# Swapping residues in a minibinder against a Flavobacteriaceae OmpA family protein

The target is an OmpA family protein from Flavobacteriaceae.

Target sequence: MDKDDKCPDVAGTVANAGCPEVTEEVQKQLNDYARTILFDTGKSSIKAESTSVMVDIITILKEYPTAKFTVEGHTDSVGSQKLNQSLSESRALSVKEFLVDKGIEEFRLSAIGYGEDKPIASNNTRTGRKENRRVEINLVK

Starting binder sequence: QEYFFNENGDFADDADFLEARDAYDELMDEYGLDDDDIDDEEFERLMRRNPERARRARSFYYYYKYYKRQ

Predicted starting complex, target first:
Amino acid sequence: MDKDDKCPDVAGTVANAGCPEVTEEVQKQLNDYARTILFDTGKSSIKAESTSVMVDIITILKEYPTAKFTVEGHTDSVGSQKLNQSLSESRALSVKEFLVDKGIEEFRLSAIGYGEDKPIASNNTRTGRKENRRVEINLVK
Amino acid sequence: QEYFFNENGDFADDADFLEARDAYDELMDEYGLDDDDIDDEEFERLMRRNPERARRARSFYYYYKYYKRQ
Repeated sequence: MDKDDKCPDVAGTVANAGCPEVTEEVQKQLNDYARTILFDTGKSSIKAESTSVMVDIITILKEYPTAKFTVEGHTDSVGSQKLNQSLSESRALSVKEFLVDKGIEEFRLSAIGYGEDKPIASNNTRTGRKENRRVEINLVK
Repeated sequence: QEYFFNENGDFADDADFLEARDAYDELMDEYGLDDDDIDDEEFERLMRRNPERARRARSFYYYYKYYKRQ
């Protein structure tokens, strides 16, 4: 049963007994889901087959109700930097808005696009380009 | 080179470039291939087997391989 709404602010609560903390393992799980979010070519609309992974992300975000996150958009290097900056910004915003529409508090989320500027793999291979075309959801400390 | 390049041989716009990239990447993904796994002759045999996607995939393959790749 989901108990994240039962994280009380109670004087004398034993340390950490009331609220779970986002660990590195949770952060990794969140981004394993986020990188599978699909968009139409050159667009920011989230494909319908990504609805289930969005629900998985929402479930995690609700388990950590005091945590804040940045939704980051990223592209590969195909197309202009200007296009890729705009596309990554729009995609990050679409993901944030989806999460807010599903009950995640807006103040917990920010959206930013990095365009092609933060690759995690080679843009010279199909596999690397696929890895670079991604969303990340990163804990704000 | 149909319709992804203007009269000067450059990509007509970013949208066409992204479409060509997706056509190429999706086709190569279906065959489990990456950019360095295939030479031009092998690529063209693959194109003959996939004529409906060949135009866009060729545009990306040759443009990227011989013009833009670092």

Every structure and effect described here is a computed prediction, and none comes from a binding experiment.

## 1. E19L, R21S, D34E and Y63W

This mutant comes out far behind the starting design in the prediction and has no reliable bound position. In the parent sequence, E19 and R21 lie in the binder's first helix: E19 rests against target T41, and R21 forms a salt bridge with target D76. Binder loop residue D34 hydrogen-bonds to target R126 and T127, while Y63 has no lasting contact. Serine cannot replace the salt bridge, a plausible cost, though any of the swaps may contribute.

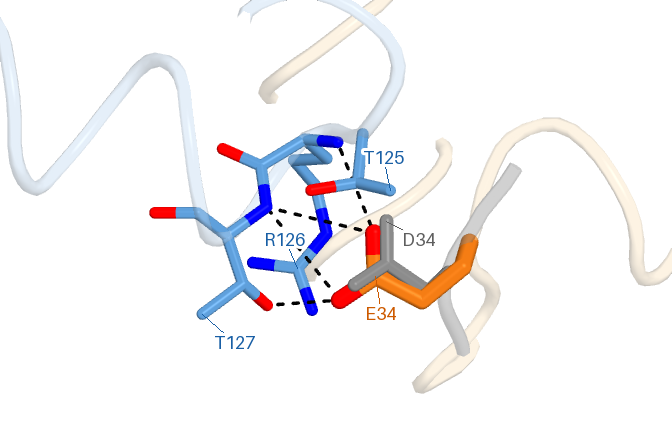
D34E is shown with target T125, R126 and T127, with the old side chain gray, the new one orange and target residues blue. Each close-up shows one of several predicted models, with close polar atoms joined by dashes; the text counts only contacts that most of the models share.

## 2. R21K and D34E

The pair is predicted to be harmless but no improvement, so the parent sequence stays. Lysine keeps the positive charge and the bridge to target D76, and the longer E34 preserves the hydrogen bonds to target R126 and T127. The binder shifts: D14 loses its bonds to target S80, F17 reaches target L83, and L18 trades target V78 for G42 and L87. These gains and losses may roughly cancel.

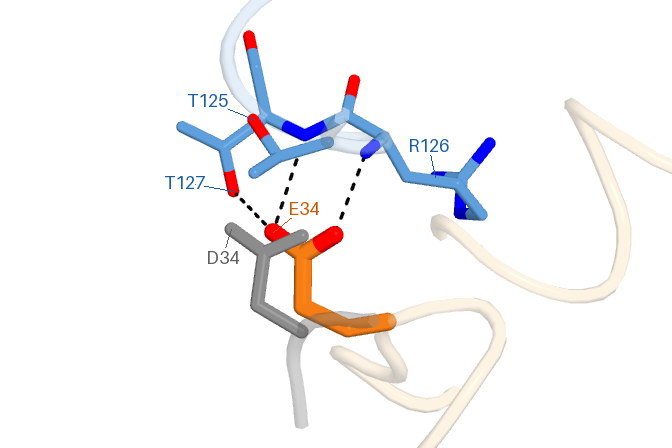
D34E appears beside target T125, R126 and T127.

## 3. L18R and D25S

Predicted affinity is much lower, and the binder cannot be placed with confidence. Both swaps fall in the first helix. L18 normally sits against hydrophobic target V78 and L83, an awkward setting for charged arginine. D25 pairs with target R129 and R133, which a short, neutral serine cannot do in the same way. Either change could account for the loss.

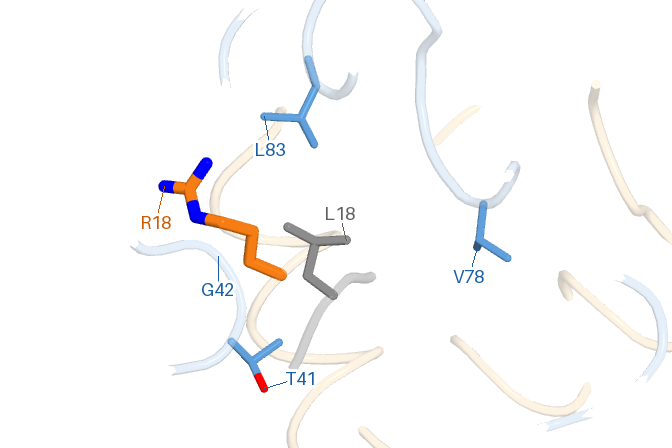
L18R is drawn with target T41, G42, V78 and L83.

## 4. F17K, L18E and D25Y

Together these swaps are predicted to be very harmful, leaving no dependable model of the complex. In the parent sequence, F17 covers target V78 and G79, with L18 beside it. The mutant puts charges on this nonpolar patch and removes the acid facing the target's arginines, so it probably mismatches both surfaces.

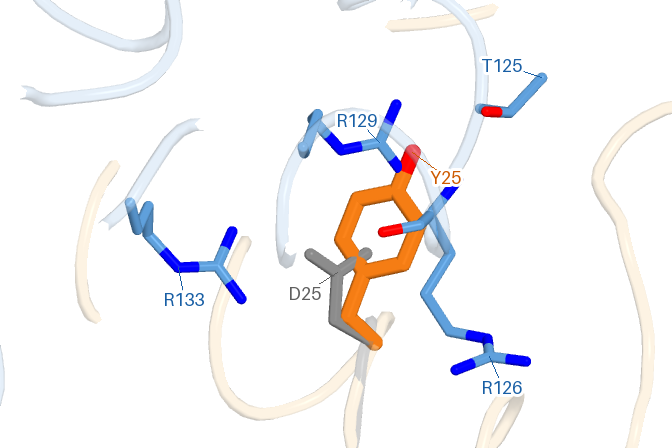
D25Y is shown near target T125, R126, R129 and R133, with the mutant laid onto the earlier design's pose.

## 5. A15E and D34E

This mutant comes out about level in the prediction and is not kept. A15 has no regular partner, and glutamate there only grazes target K43. E34 again holds the hydrogen bonds to target R126 and T127. The binder shifts much as in mutant 2, giving up target S80 while F17 gains target L83.

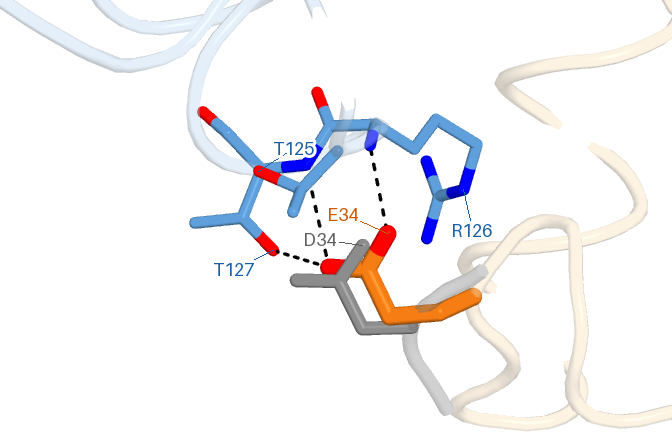
The view shows D34E with target T125, R126 and T127.

## 6. D29Y and L33E

Predicted affinity is lower with these swaps. Y29, in the first helix, still lies against target R126 but lacks the charge for the salt bridge D29 makes. In the binder's following loop, L33's backbone hydrogen bond to that arginine gives way to a faint contact from E33, and D34 stops nestling against it. The new acid does not appear to make up for the old one.

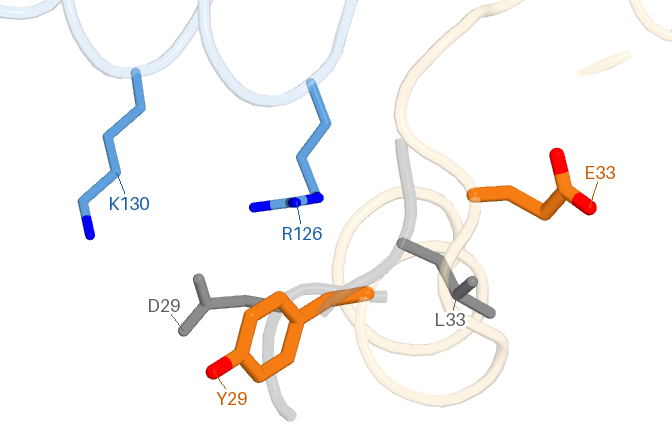
D29Y and L33E are displayed with target R126 and K130.

## 7. A12P and D34E

The prediction is essentially unchanged, and the parent sequence remains. Loop position 12 has no persistent target contact as either alanine or proline. E34 retains the hydrogen bonds and adds a salt bridge to target R126, but no longer leans on target T125. An added salt bridge does not necessarily improve the whole design.

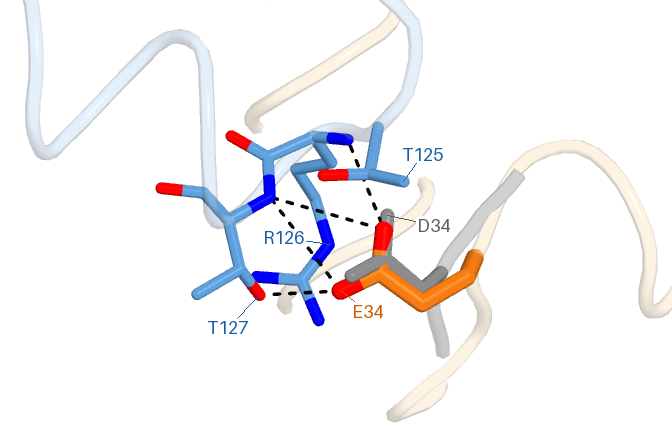
Target T125, R126 and T127 accompany D34E in this close-up.

## 8. D14N and D34N

Turning both acids into amides is predicted to be harmful. N14 loses the hydrogen bonds to target S80, although binder D13 picks one up. N34 only brushes target R126 and T127, and binder D35 loses its bond to the target backbone. Position 34 is the likelier culprit, since mutants 2 and 5 shed the S80 bonds without penalty. Target R126 and T127 begin a helix, where exposed backbone NH groups generally welcome a negative charge.

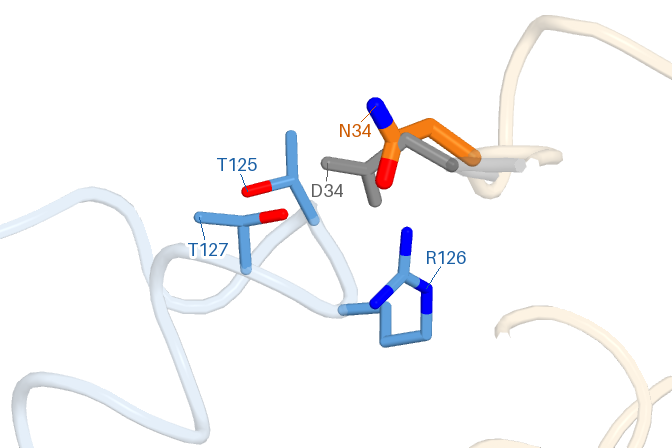
D34N is pictured with target T125, R126 and T127.

## 9. F17V, R21N, D22S and M28Q

The mutant falls far behind in the prediction, with no trustworthy binding arrangement. Valine offers less surface than F17 to target V78 and G79, and asparagine lacks R21's charge for target D76. Serine replaces D22, which hydrogen-bonds to target T41, while M28 has only a marginal contact with target R126 to lose. The effects of these first-helix swaps cannot be separated.

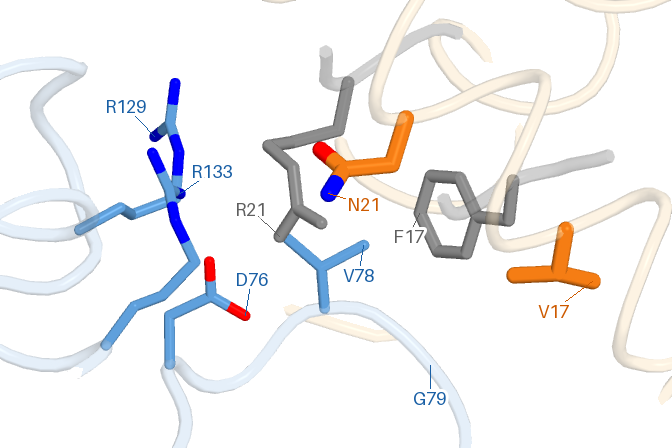
R21N and F17V are shown with target D76, V78, G79, R129 and R133.

## 10. I38V and K68Y

Predicted affinity is higher, and this mutant becomes the parent sequence. Loop position 38 has no stable target contact before or after. In the third helix, K68 also has none, but Y68 hydrogen-bonds to the backbone of target S77, and binder Y64 now rests against target N123. Tyrosine's rigid ring and hydroxyl plausibly extend the interface, although I38V could help indirectly.

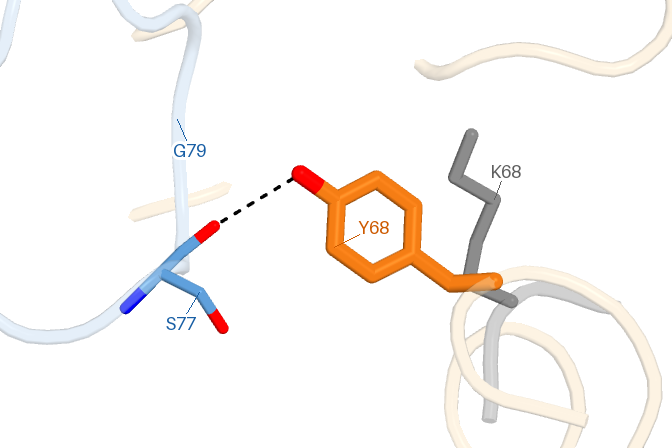
K68Y appears with target S77 and G79.

## 11. F4L, D22E and D34E

These swaps are predicted to be helpful and all join the parent sequence. Position 4 makes no consistent target contact with either residue. E22 keeps the hydrogen bond to target T41, and E34 keeps those to target R126 and T127. Elsewhere F17 gains target L83, L18 moves from target V78 to G42, Y24 meets target R126, and D14 releases target S80. Much of this also occurs in mutants 2 and 5, so the contacts do not clearly explain the gain.

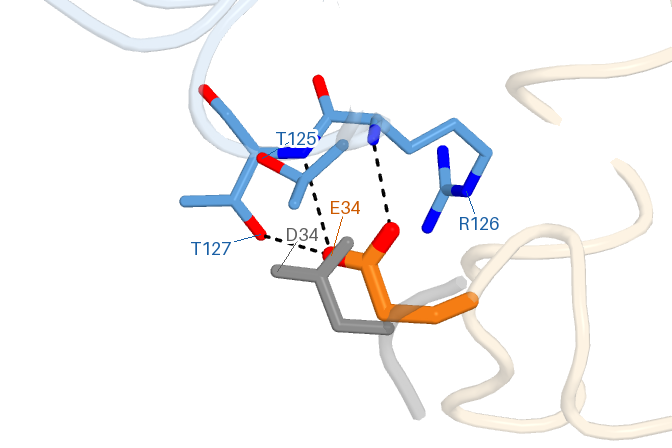
D34E is drawn alongside target T125, R126 and T127.

## 12. D14N, L18A, E34K and D35E

Predicted affinity drops sharply, and the binder's placement becomes uncertain. Alanine removes most of the side chain with which L18 meets target G42, L83 and L87. K34 brings a positive charge to the start of the target's arginine-bearing helix. Both look more disruptive than altering D14 beside target L83 or lengthening D35, the partner of target R129, but none is tested alone.

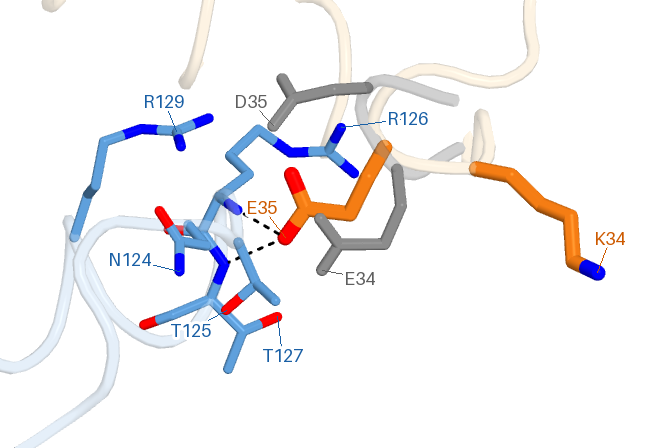
D35E and E34K are shown with target N124, T125, R126, T127 and R129.

## 13. Y24H, E34A and Y68F

This mutant comes out behind in the prediction. H24 scarcely reaches target R126, where Y24 makes firm contact. A34 retains only a backbone hydrogen bond to target T127, and binder D36 takes over D35's bridge to target R129. F68 still touches target V78 but, lacking a hydroxyl, loses the hydrogen bonds to target S77. The lost polar contacts at 34 and 68 may both matter.

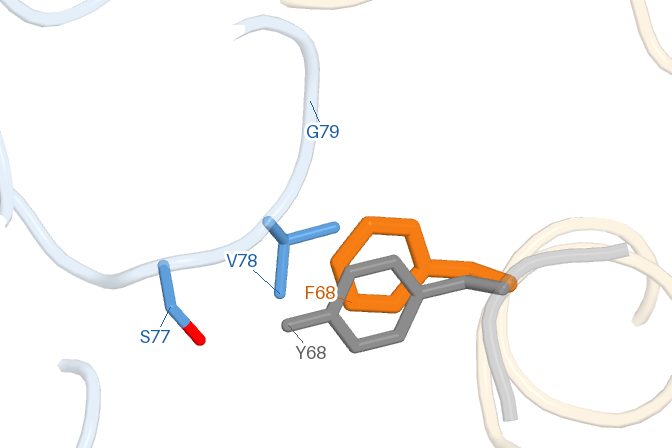
Y68F is displayed with target S77, V78 and G79.

## 14. M28F and Y64Q

The pair is predicted to be strongly harmful. Position 28 lies against target R126 as either methionine or phenylalanine. In the third helix, Q64 preserves Y64's hydrogen bond to target R129 but loses the ring's close fit against target V78 and R129. This suggests that the hydrogen bond alone is insufficient, though the bulkier F28 may share responsibility.

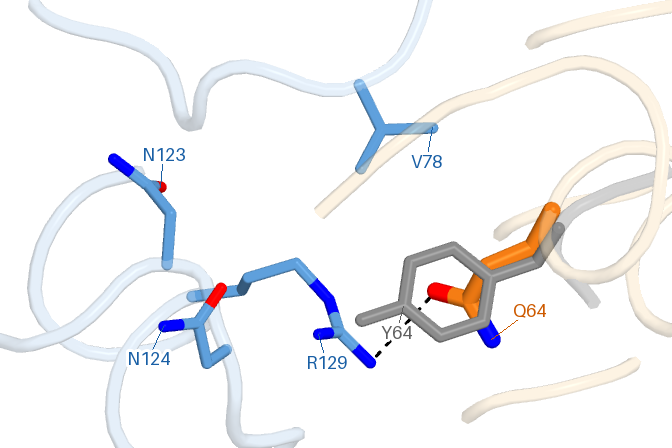
The close-up shows Y64Q with target V78, N123, N124 and R129.

## 15. D14I, F17N and D29E

Here predicted affinity is far lower. I14 loses touch with target L83, and the small, polar N17 gives up F17's contacts with target V78, G79 and L83. E29 stays beside target R126 but forms neither of D29's salt bridges, to target R126 and K130. Keeping a charge does not guarantee keeping its partners, probably because side-chain length also sets the geometry.

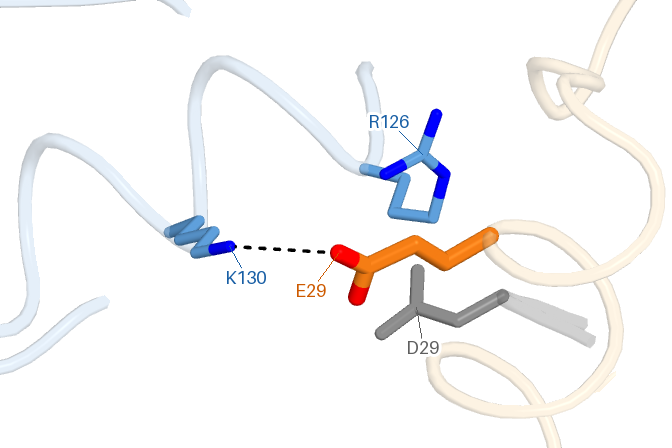
D29E is pictured beside target R126 and K130.

## 16. F17I, R21H, D35E and Y63F

The prediction puts this mutant well behind. I17 reaches only target V78, losing G79 and L83. H21, usually uncharged, hydrogen-bonds to target R129 but drops the bridge to target D76. E35 keeps its bridge to target R129 and gains a bond to the backbone of R126, while neighboring E34 loses part of its hold. F63 loses an already faint contact. The changes at 17 and 21 are plausible causes.

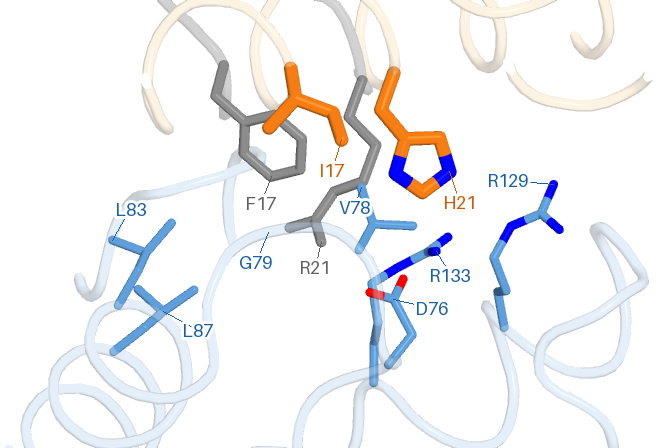
R21H and F17I appear with target D76, V78, G79, L83, L87, R129 and R133.

## 17. Q1D, R21K, M47L and Y63W

This mutant comes out ahead in the prediction and becomes the parent sequence. Positions 1 and 47 have no lasting target contacts. K21 keeps the bridge to target D76 and adds a hydrogen bond to the backbone of target V78. The larger W63 ring settles against that valine, which Y63 only skims. These gains may outweigh Y64's looser contact with target R129 and one lost bond from Y68 to target S77. R21K also appears in the level mutant 2, and Y63W in the much poorer mutant 1, so neither guarantees a gain.

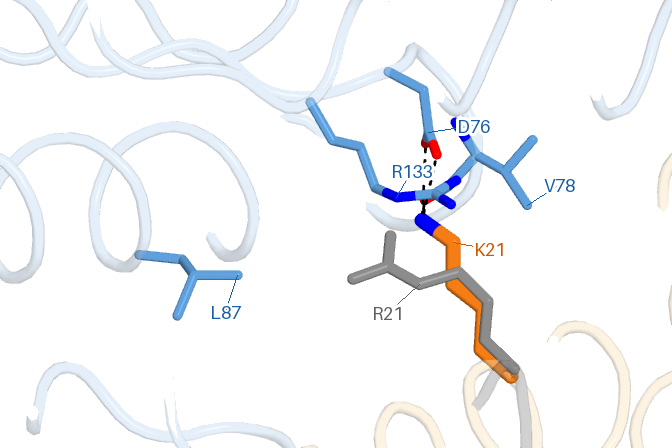
R21K is shown with target D76, V78, L87 and R133.

## 18. D10E, K21S, E22D and E26A

Predicted affinity is lower for this combination. Positions 10 and 26 make no regular target contact before or after, and D22 bonds to target T41 just as E22 does. S21, however, loses both the bridge to target D76 and the backbone bond to target V78. That is the clearest explanation, and it agrees with the other mutants lacking a firm positive charge here.

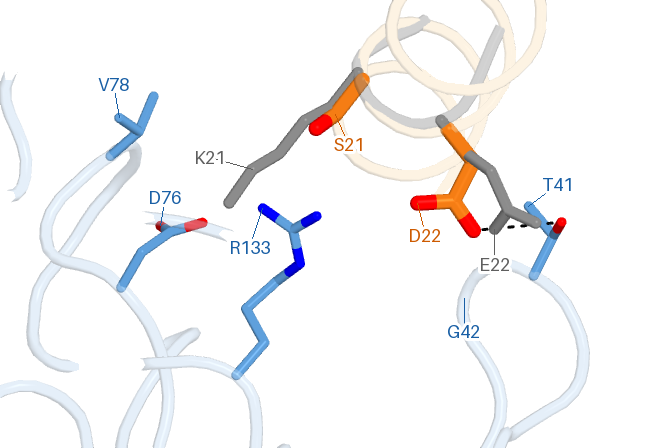
E22D and K21S are drawn with target T41, G42, D76, V78 and R133.

## 19. D14Y, D25Y, M28Q and Y64D

The swaps are predicted to be severely harmful, and no convincing complex emerges. Y25 removes the acid that pairs with target R126 and R133, while D64 replaces the ring against target V78 with a short, charged group. D14 and M28, which touch target L83 and R126 respectively, change too. Earlier mutants that alter 25 or 64 also fare poorly, making these the leading suspects.

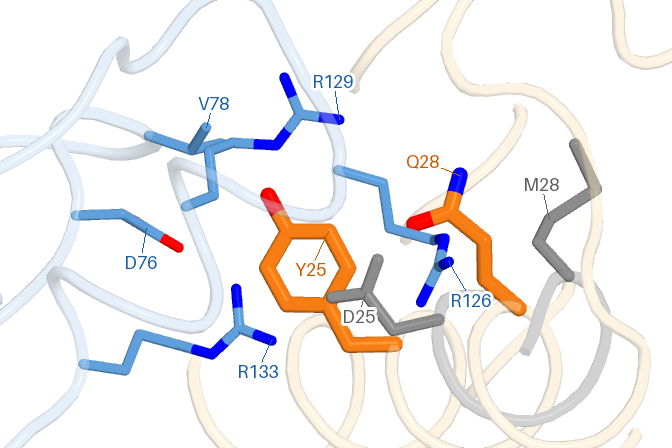
D25Y and M28Q are shown with target D76, V78, R126, R129 and R133.

## The best design

Mutant 17 is the best overall and comes out far ahead of the start in the prediction, with a confidently modelled interface. It carries Q1D, F4L, R21K, D22E, D34E, I38V, M47L, Y63W and K68Y.

Final binder sequence: DEYLFNENGDFADDADFLEAKEAYDELMDEYGLEDDDVDDEEFERLLRRNPERARRARSFYYWYKYYYRQ

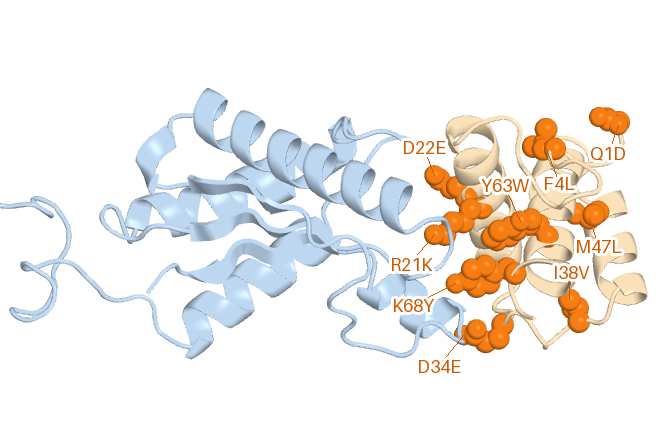
The whole final complex shows the target in pale blue, the binder in pale orange and the side chains that differ from the start as orange spheres.

## What this target wants from a binder

The predictions favor hydrophobic cover over target V78, G79 and L83. Binder F17 and L18 supply it from the first helix, and aromatic F60, W63, Y64 and Y68 gather around target V78 from the third. The tyrosines also hydrogen-bond to target R129 and S77.

They also favor acids facing the target's basic patch: binder D25 for target R126 and R133, D29 for R126 and K130, and D35 for R129. Binder position 34 suits aspartate or glutamate at the start of the target helix, and either acid at 22 bonds to target T41. Position 21 needs the opposite charge, lysine or arginine, to reach target D76.

The predictions argue against shrinking or adding polarity at binder 17, 18 or 64, removing the acids at 25, 29 or 34, lengthening D29, and losing the positive charge at 21. Because every mutant combines swaps, these preferences are inferred from recurring patterns and modelled contacts.